Engineer: An aspartate in a loop of this Enterobacterales relaxase meets both a tyrosine and a lysine from our starting nanobody.

The target, possibly a single domain, is: MLIRVKGYNDGGKEYLEEGKKNGRDLTREELDDRVILYGDLDLTQMIYRQIPDKGQERYVSFTLSFREEYVANETLLAITQEFKDFLMYAYEEEEYNFYAEAHIPKIKFLPDQKTGKMIERKPHIHILVPRKICYPAGK

The starting nanobody is: EVQLVESGGGLVQAGESLRLSCAASGSISRATYPGWYRQPPGKQREGVAAILRDGSTYYAESVKGRFAISKANAKNTVYLQMNSLRPEDTAVYYCKVFIGPGDYWGQGTQVTVSS

Structure prediction before any mutation:
């Protein structure tokens, strides 16, 4: 399992729901099944959009990429919970926001748009975490 | 196991106010993100407001400053005060609670704002 981490200012919901629009012949719905593993995407967007926009990163995106062609939904849920517990070990659940969904390929193989080589598509977990921490009063 | 019932919708004129209520049949004290969503005619359902367990509130940009979410845990009820209503606020409004991996939705209440 490979983990990529990148910060963004906005656009997380649009990316997950629709993907990149330029140069794409297929929609997110045609390419993948989206399975919600934890949280609420609209809420996550509302939270990071309320951070005053000074051009900075307002949320962090994690992409958990699997080598396996198939990963059971129960396994995806368990990995997501373990990752959340690891990532947020210093916080109570009320102190952060965490959203996760899996993208499970409907289309297992696609040609690379630049080389024409067939690329095997595999499951990913996408995680969004707003860069806002809510502390209890008196902390 | 939780059932949600929205009430308080109706027809109003632009600039008027409405208060929506969402009564839960079971305890919502474990709910992480009680919230309100709406589906405008011919559009996708969108998030409107949420209130976290610690009382923090979050709003969509289009309603910030006009709408206020609140809750009364002792009554298992979530409220949405909607002020300065606009025709663009016309939608079916849904209450939602998130408990663990499961979402529980109400049936919806219609809000119609005439010019």
């Amino acid at each position: 399992m490979l983990i990529r981490v990148k910060g963004y200012n906005d656009g997380g919901k649009e990316y997950l729901e629709e993907g990149k629009k330029n140069g794409r012949d297929l929609t997110r719905e045609e390419l993948d099944d989206r399975v919600i593993l934890y949280g609420d995407l609209d809420l996550t967007q509302m939270i990071y959009r309320q951070i005053p926009d000074k051009g900075q990163e307002r949320y962090v995106s994690f992409t958990l990429s699997f080598r396996e062609e198939y990963v059971a939904n129960e396994t995806l849920l368990a990995i997501t919970q373990e990752f959340k517990d690891f990532l947020m070990y210093a916080y109570e659940e009320e102190e952060y926001n965490f959203y996760a969904e899996a993208h499970i390929p409907k289309i297992k193989f696609l040609p690379d748009q630049k080389t024409g080589k067939m690329i095997e598509r595999k499951p990913h977990i996408h995680i969004l975490v707003p860069r806002k921490i809510c502390y209890p009063a008196g902390k | 196991e939780v059932q949600l019932v929205e009430s308080g919708g109706g027809l109003v004129q632009a600039g008027e106010s409405l208060r929506l209520s969402c009564a839960a049949s079971g305890s919502i004290s474990r709910a992480t993100y009680p919230g309100w969503y709406r589906q405008p005619p011919g559009k996708q359902r969108e998030g409107v407001a949420a209130i976290l367990r610690d009382g923090s509130t979050y709003y969509a940009e289009s309603v910030k400053g006009r709408f206020a979410i609140s809750k009364a845990n002792a009554k298992n009820t979530v409220y949405l005060q909607m002020n300065s209503l606009r025709p663009e606020d016309t939608a079916v409004y849904y209450c939602k609670v998130f408990i663990g991996p499961g979402d529980y939705w109400g049936q919806g209440t219609q809000v119609t704002v005439s010019s």

What surrounds that aspartate?

Analyst: The structures and binding outcomes here are all predictions, with nothing measured. Numbering runs sequentially along each chain, not by an antibody scheme. Target Asp40 forms a hydrogen bond with binder Tyr37 and a salt bridge with binder Lys96. Nearby, binder Phe98 rests on target Tyr38 and Gly39. Binder Tyr58 lies against a target helix, and binder Arg53 pairs with target Glu94.

Engineer: What does the binder mutation D54N do?

Analyst: Asp54, in CDR2, only grazes target Cys134. Predicted affinity increases, and this candidate becomes the working design. Asn54 lightly contacts target Glu94, so removing a negative charge near that glutamate may be what helps.

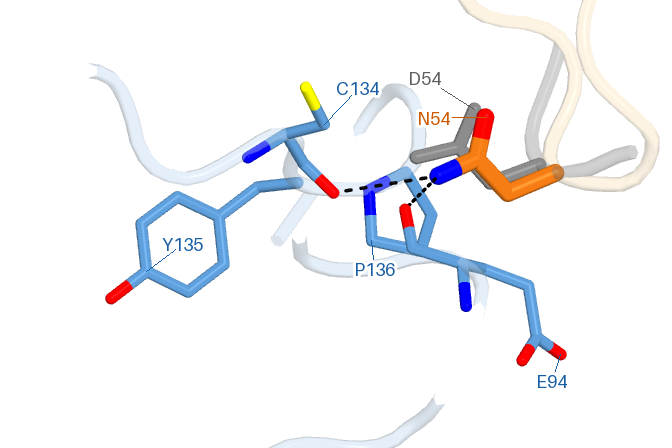
D54N is shown with the old side chain gray, the new one orange, and target Glu94, Cys134, Tyr135 and Pro136 blue. Each close-up shows one of several predicted models, with close polar atoms joined by dashes; the text counts only contacts that most of the models share.

Engineer: And Y33F, in CDR1?

Analyst: Tyr33 sits against target Leu43. The mutation is predicted to be neutral and is not kept. Phe33 contacts target Gly39 as well as Leu43, while binder Arg53 loses its salt bridge to target Glu94. The hydroxyl appears dispensable.

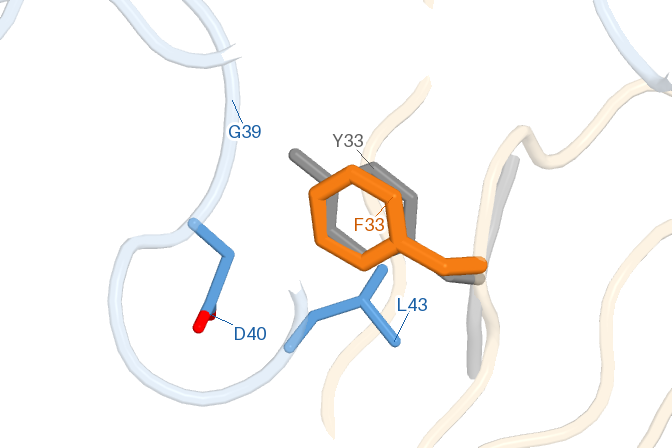
Y33F is shown beside target Gly39, Asp40 and Leu43.

Engineer: What about T32D, Y33N, L52F and N54R together?

Analyst: Besides Tyr33 on target Leu43, the old contacts are light: Thr32 with target Glu93, and Leu52 and Asn54 with target Glu94. This candidate is far less likely to bind, by the model, and is dropped. It has no reliable placement on the target. An acid near Glu93 or the loss of the ring on Leu43 could hurt, but no mutation can be singled out.

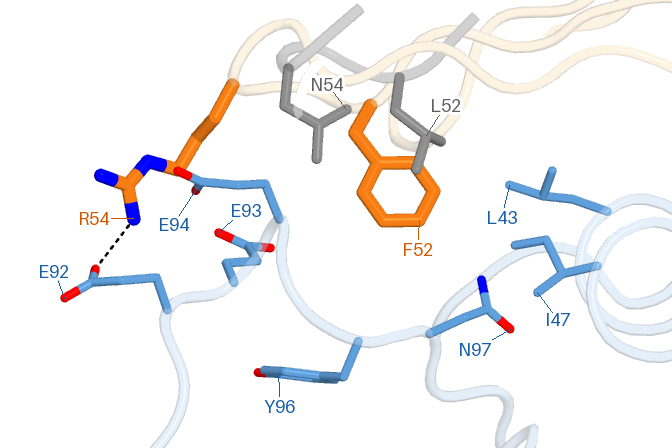
L52F and N54R appear with target residues including Leu43, Ile47, Glu93 and Glu94.

Engineer: How about T32L, Y33F, S56D and G102I?

Analyst: Thr32 again brushes target Glu93 and Tyr33 rests on target Leu43, while Ser56 in CDR2 and Gly102 in CDR3 make no consistent contact. The modelled interaction gets stronger, and all four enter the working design.

Leu32 lies against target Glu93 and Glu94, and Phe33 against target Asp40 and Leu43. Asp56 grazes target Cys134, and Ile102 has no regular partner. Binder Asn54 now also rests on target Tyr135 and hydrogen-bonds to its backbone. Leucine may cover the glutamates' nonpolar stems better than threonine, but the credit belongs to the set.

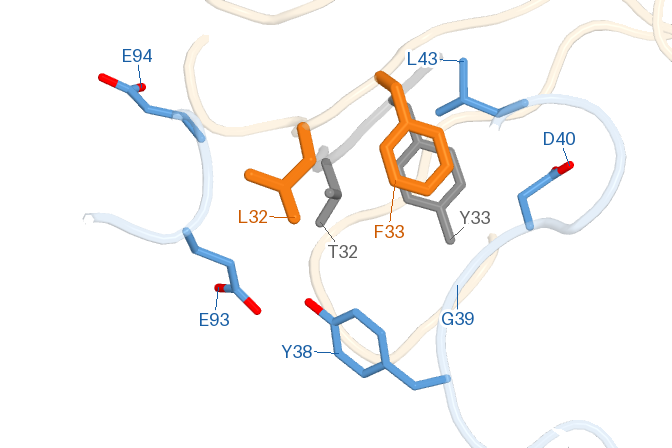
Y33F and T32L appear with target residues including Asp40, Leu43, Glu93 and Glu94.

Engineer: What happens with F98Y, in CDR3?

Analyst: Phe98 lies on target Tyr38 and Gly39. Predicted affinity decreases, so phenylalanine stays. Tyr98 only skims those residues, perhaps because its polar hydroxyl is poorly accommodated and shifts the ring.

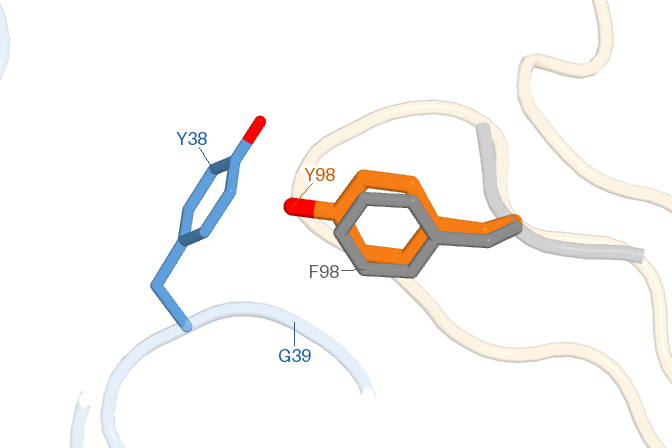
F98Y is shown with target Tyr38 and Gly39.

Engineer: And Y58M, in CDR2?

Analyst: Tyr58 covers Met46, Ile47 and Gln50 on the target helix, plus target Lys132. The candidate is expected to be a much weaker binder and is set aside. No dependable bound arrangement emerges. A flexible methionine probably cannot replace the broad, rigid face of the ring.

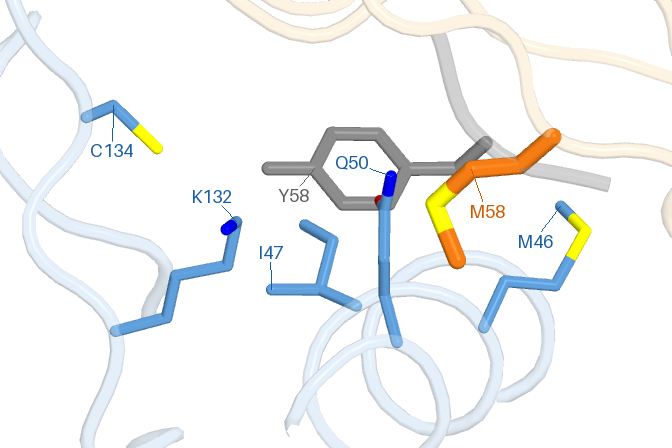
Y58M is shown with target Met46, Ile47, Gln50, Lys132 and Cys134.

Engineer: What about its neighbor, with T57S?

Analyst: Thr57 makes a backbone hydrogen bond to target Gln50. Predicted affinity is about the same, and threonine remains. Ser57 keeps only a faint contact with Gln50, suggesting that neither that bond nor the methyl group contributes much.

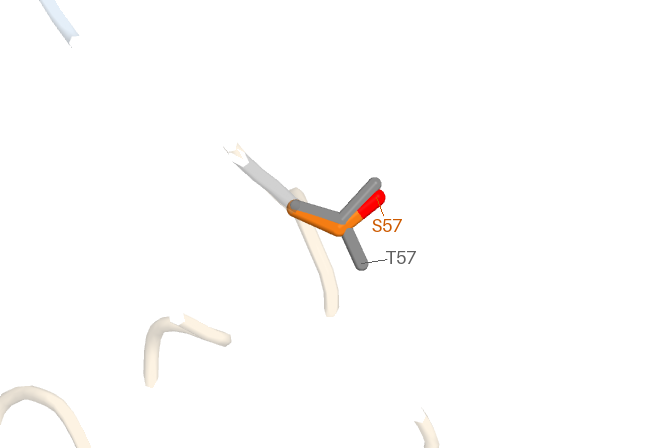
T57S is shown with no target residue close enough to draw.

Engineer: How does Y58K fare?

Analyst: It replaces the same ring that spans target Met46, Ile47, Gln50 and Lys132. The modelled interaction gets far weaker, so Tyr58 stays. The binder's placement is again uncertain. A positive charge may suit this partly hydrophobic patch near Lys132 poorly, but the result with uncharged methionine points to losing tyrosine as the shared cause.

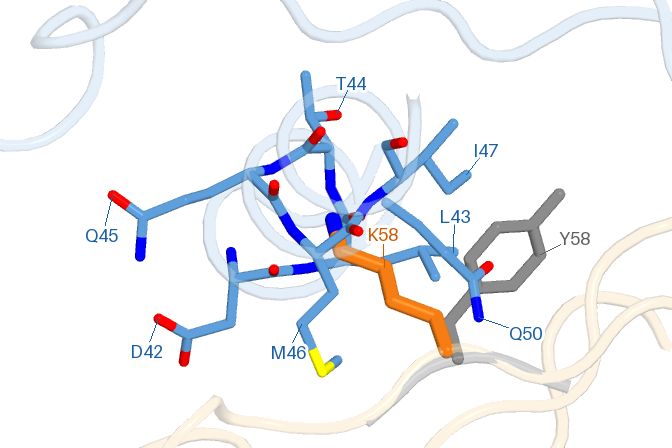
Y58K is laid onto the earlier design's pose, near target residues including Leu43, Met46, Ile47 and Gln50.

Engineer: What does P34A do?

Analyst: Pro34, in CDR1, has no lasting contact with the target. Predicted affinity increases greatly, and Ala34 joins the working design. It has no lasting contact either, although binder Pro101 now settles against target Tyr38. Replacing proline frees the backbone and restores an amide hydrogen, which might let the loops sit better. The contacts at position 34 itself do not explain the gain.

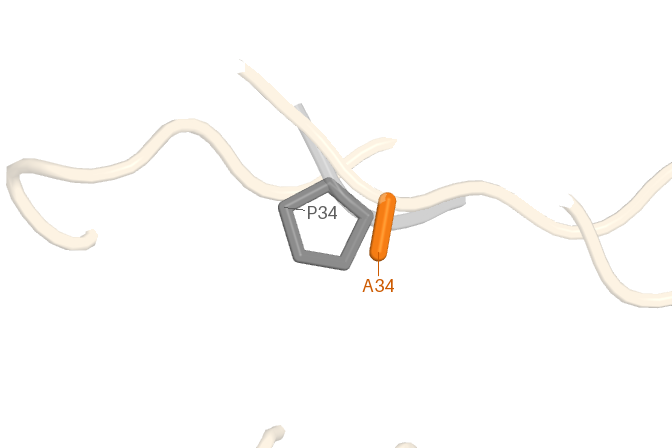
P34A is shown with no target residue near enough to include.

Engineer: And F98W?

Analyst: Phe98 still rests on target Tyr38 and Gly39. The modelled interaction holds steady, and the working design keeps phenylalanine. Trp98 covers the same pair, while binder Tyr58 loses a contact with target Leu43. Since a larger ring fits, tyrosine's difficulty here is more plausibly its hydroxyl than its size.

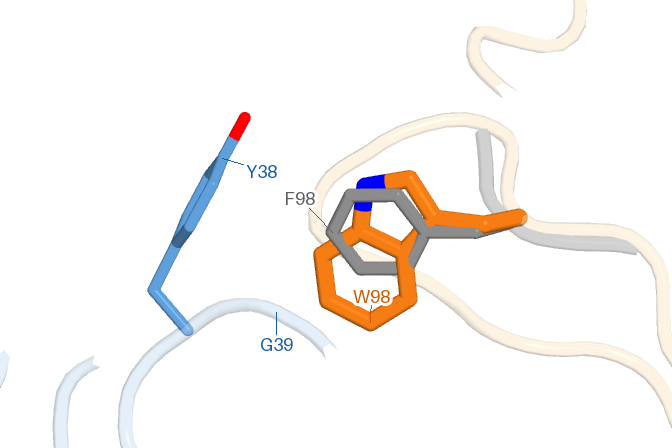
F98W is shown with target Tyr38 and Gly39.

Engineer: What about combining R53P, Y58D, Y59G and K96Y?

Analyst: Arg53 in CDR2 and Lys96 in CDR3 form salt bridges with target Glu94 and Asp40, respectively. Tyr58 covers target Leu43, Met46, Ile47, Gln50 and Lys132, and Tyr59 brushes Met46 and Gln50. The combination is predicted to be strongly deleterious and is discarded.

The binder sits differently, with Pro53 on target Phe86, Tyr96 on target Val5, Asp58 grazing target Met1 and Leu2, and Gly59 without a stable partner. Losing the helix-covering ring along with the charge pairs probably undoes the original fit, though their shares cannot be separated.

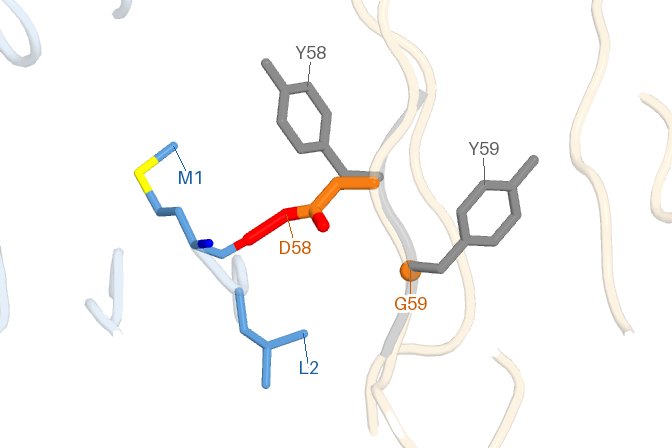
Y58D and Y59G appear near target Met1 and Leu2, with the old binder laid onto the new pose.

Engineer: What happens with S29A?

Analyst: Ser29, in CDR1, makes no persistent target contact. The candidate is about as likely to bind, by the model, so serine stays. Ala29 makes none either, which probably explains the indifference.

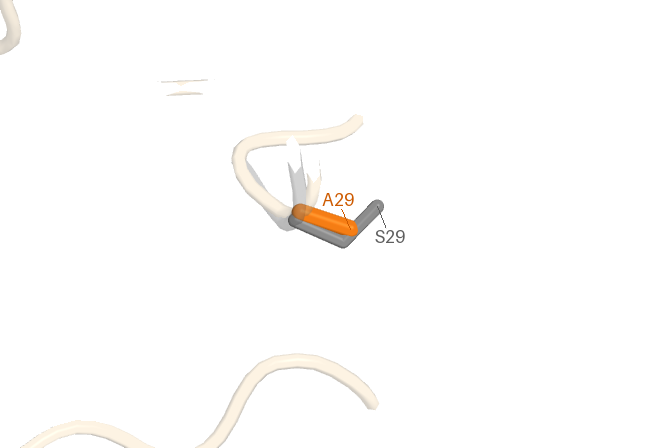
S29A is shown with no target residue within drawing distance.

Engineer: And R53M?

Analyst: Arg53 has its salt bridge to target Glu94. The mutation is predicted to be neutral and is not adopted. Met53 lies against Glu94 instead. That packing may compensate, or the charge pair may be worth little once the cost of shedding water is paid.

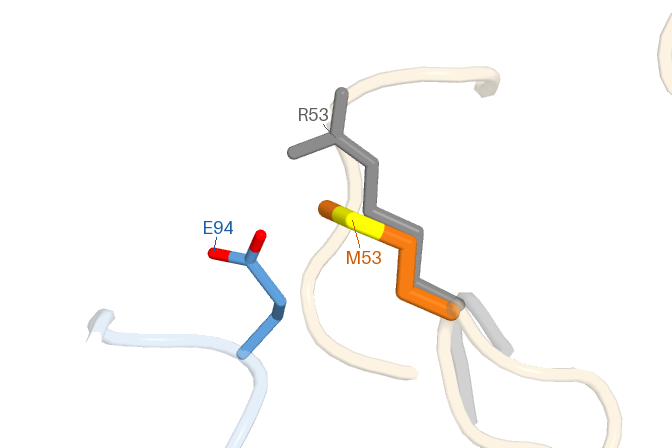
R53M is shown beside target Glu94.

Engineer: How about Y59F?

Analyst: Tyr59, in CDR2, lightly touches target Met46 and Gln50. Predicted affinity hardly moves, leaving the working design unchanged. Phe59 brushes only Met46, so the hydroxyl seems to add little.

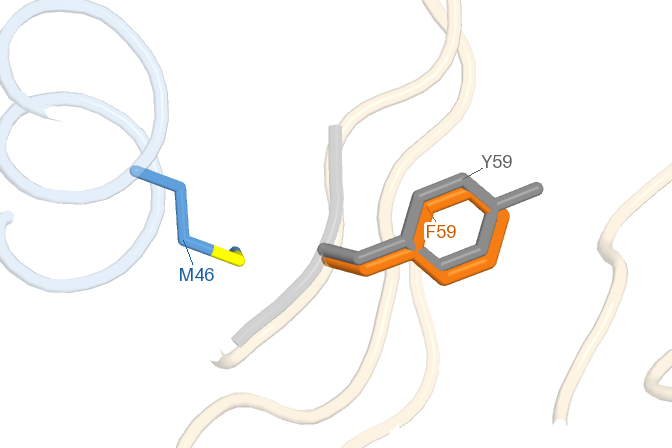
Y59F is shown beside target Met46.

Engineer: What does N54F do?

Analyst: Asn54 hydrogen-bonds to the backbone of target Tyr135 and lies along Tyr135, Pro136 and Ala137. The candidate is expected to be a comparable binder, and asparagine stays. Phe54 rests on target Glu94 and Pro136, perhaps trading the hydrogen bond for nonpolar contact. This fits the idea that D54N helps by removing a charge.

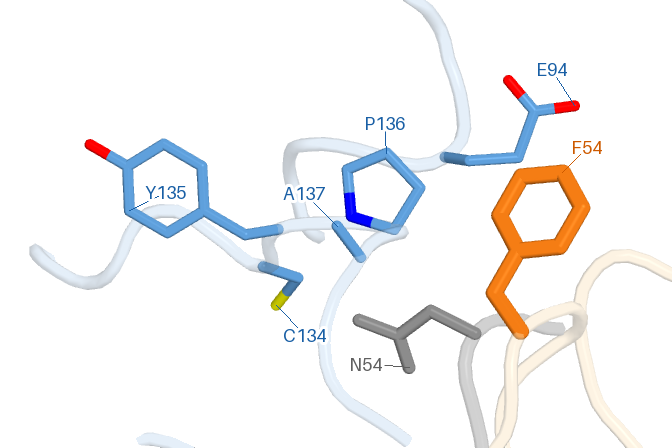
N54F is shown with target Glu94, Cys134, Tyr135, Pro136 and Ala137.

Engineer: Which design is best overall?

Analyst: The one carrying T32L, Y33F, P34A, D54N, S56D and G102I. Its predicted affinity is far higher than the starting nanobody's, and its interface is modelled with confidence.

Its sequence is: EVQLVESGGGLVQAGESLRLSCAASGSISRALFAGWYRQPPGKQREGVAAILRNGDTYYAESVKGRFAISKANAKNTVYLQMNSLRPEDTAVYYCKVFIGPIDYWGQGTQVTVSS

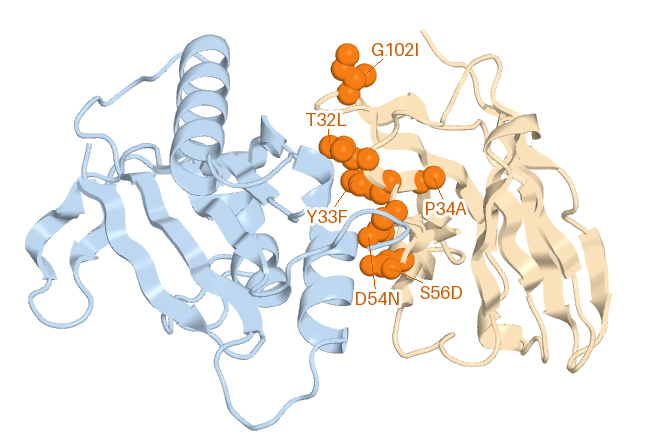
The whole final complex is shown with the target pale blue, the binder pale orange, and side chains that differ from the start as orange spheres.

Engineer: So what does this target want from a binder?

Analyst: The predictions favor tyrosine at binder position 58, across the target helix from Leu43 to Gln50, and phenylalanine or tryptophan at 98, over target Tyr38 and Gly39. They also favor uncharged asparagine or phenylalanine at 54, and alanine over proline at 34. Binder Leu32 and Phe33 cover target Glu93, Glu94 and Leu43, though their predicted benefit appears only within a group.

The best design retains binder Tyr37 and Lys96 on target Asp40, and a backbone hydrogen bond from binder Gly47 to target Asp42, but no candidate tests these alone. Binder positions 29, 53, 57 and 59 tolerate the single mutations tried. By the model, the things to avoid are methionine or lysine at 58, tyrosine at 98, and aspartate at 54 near the target's glutamates.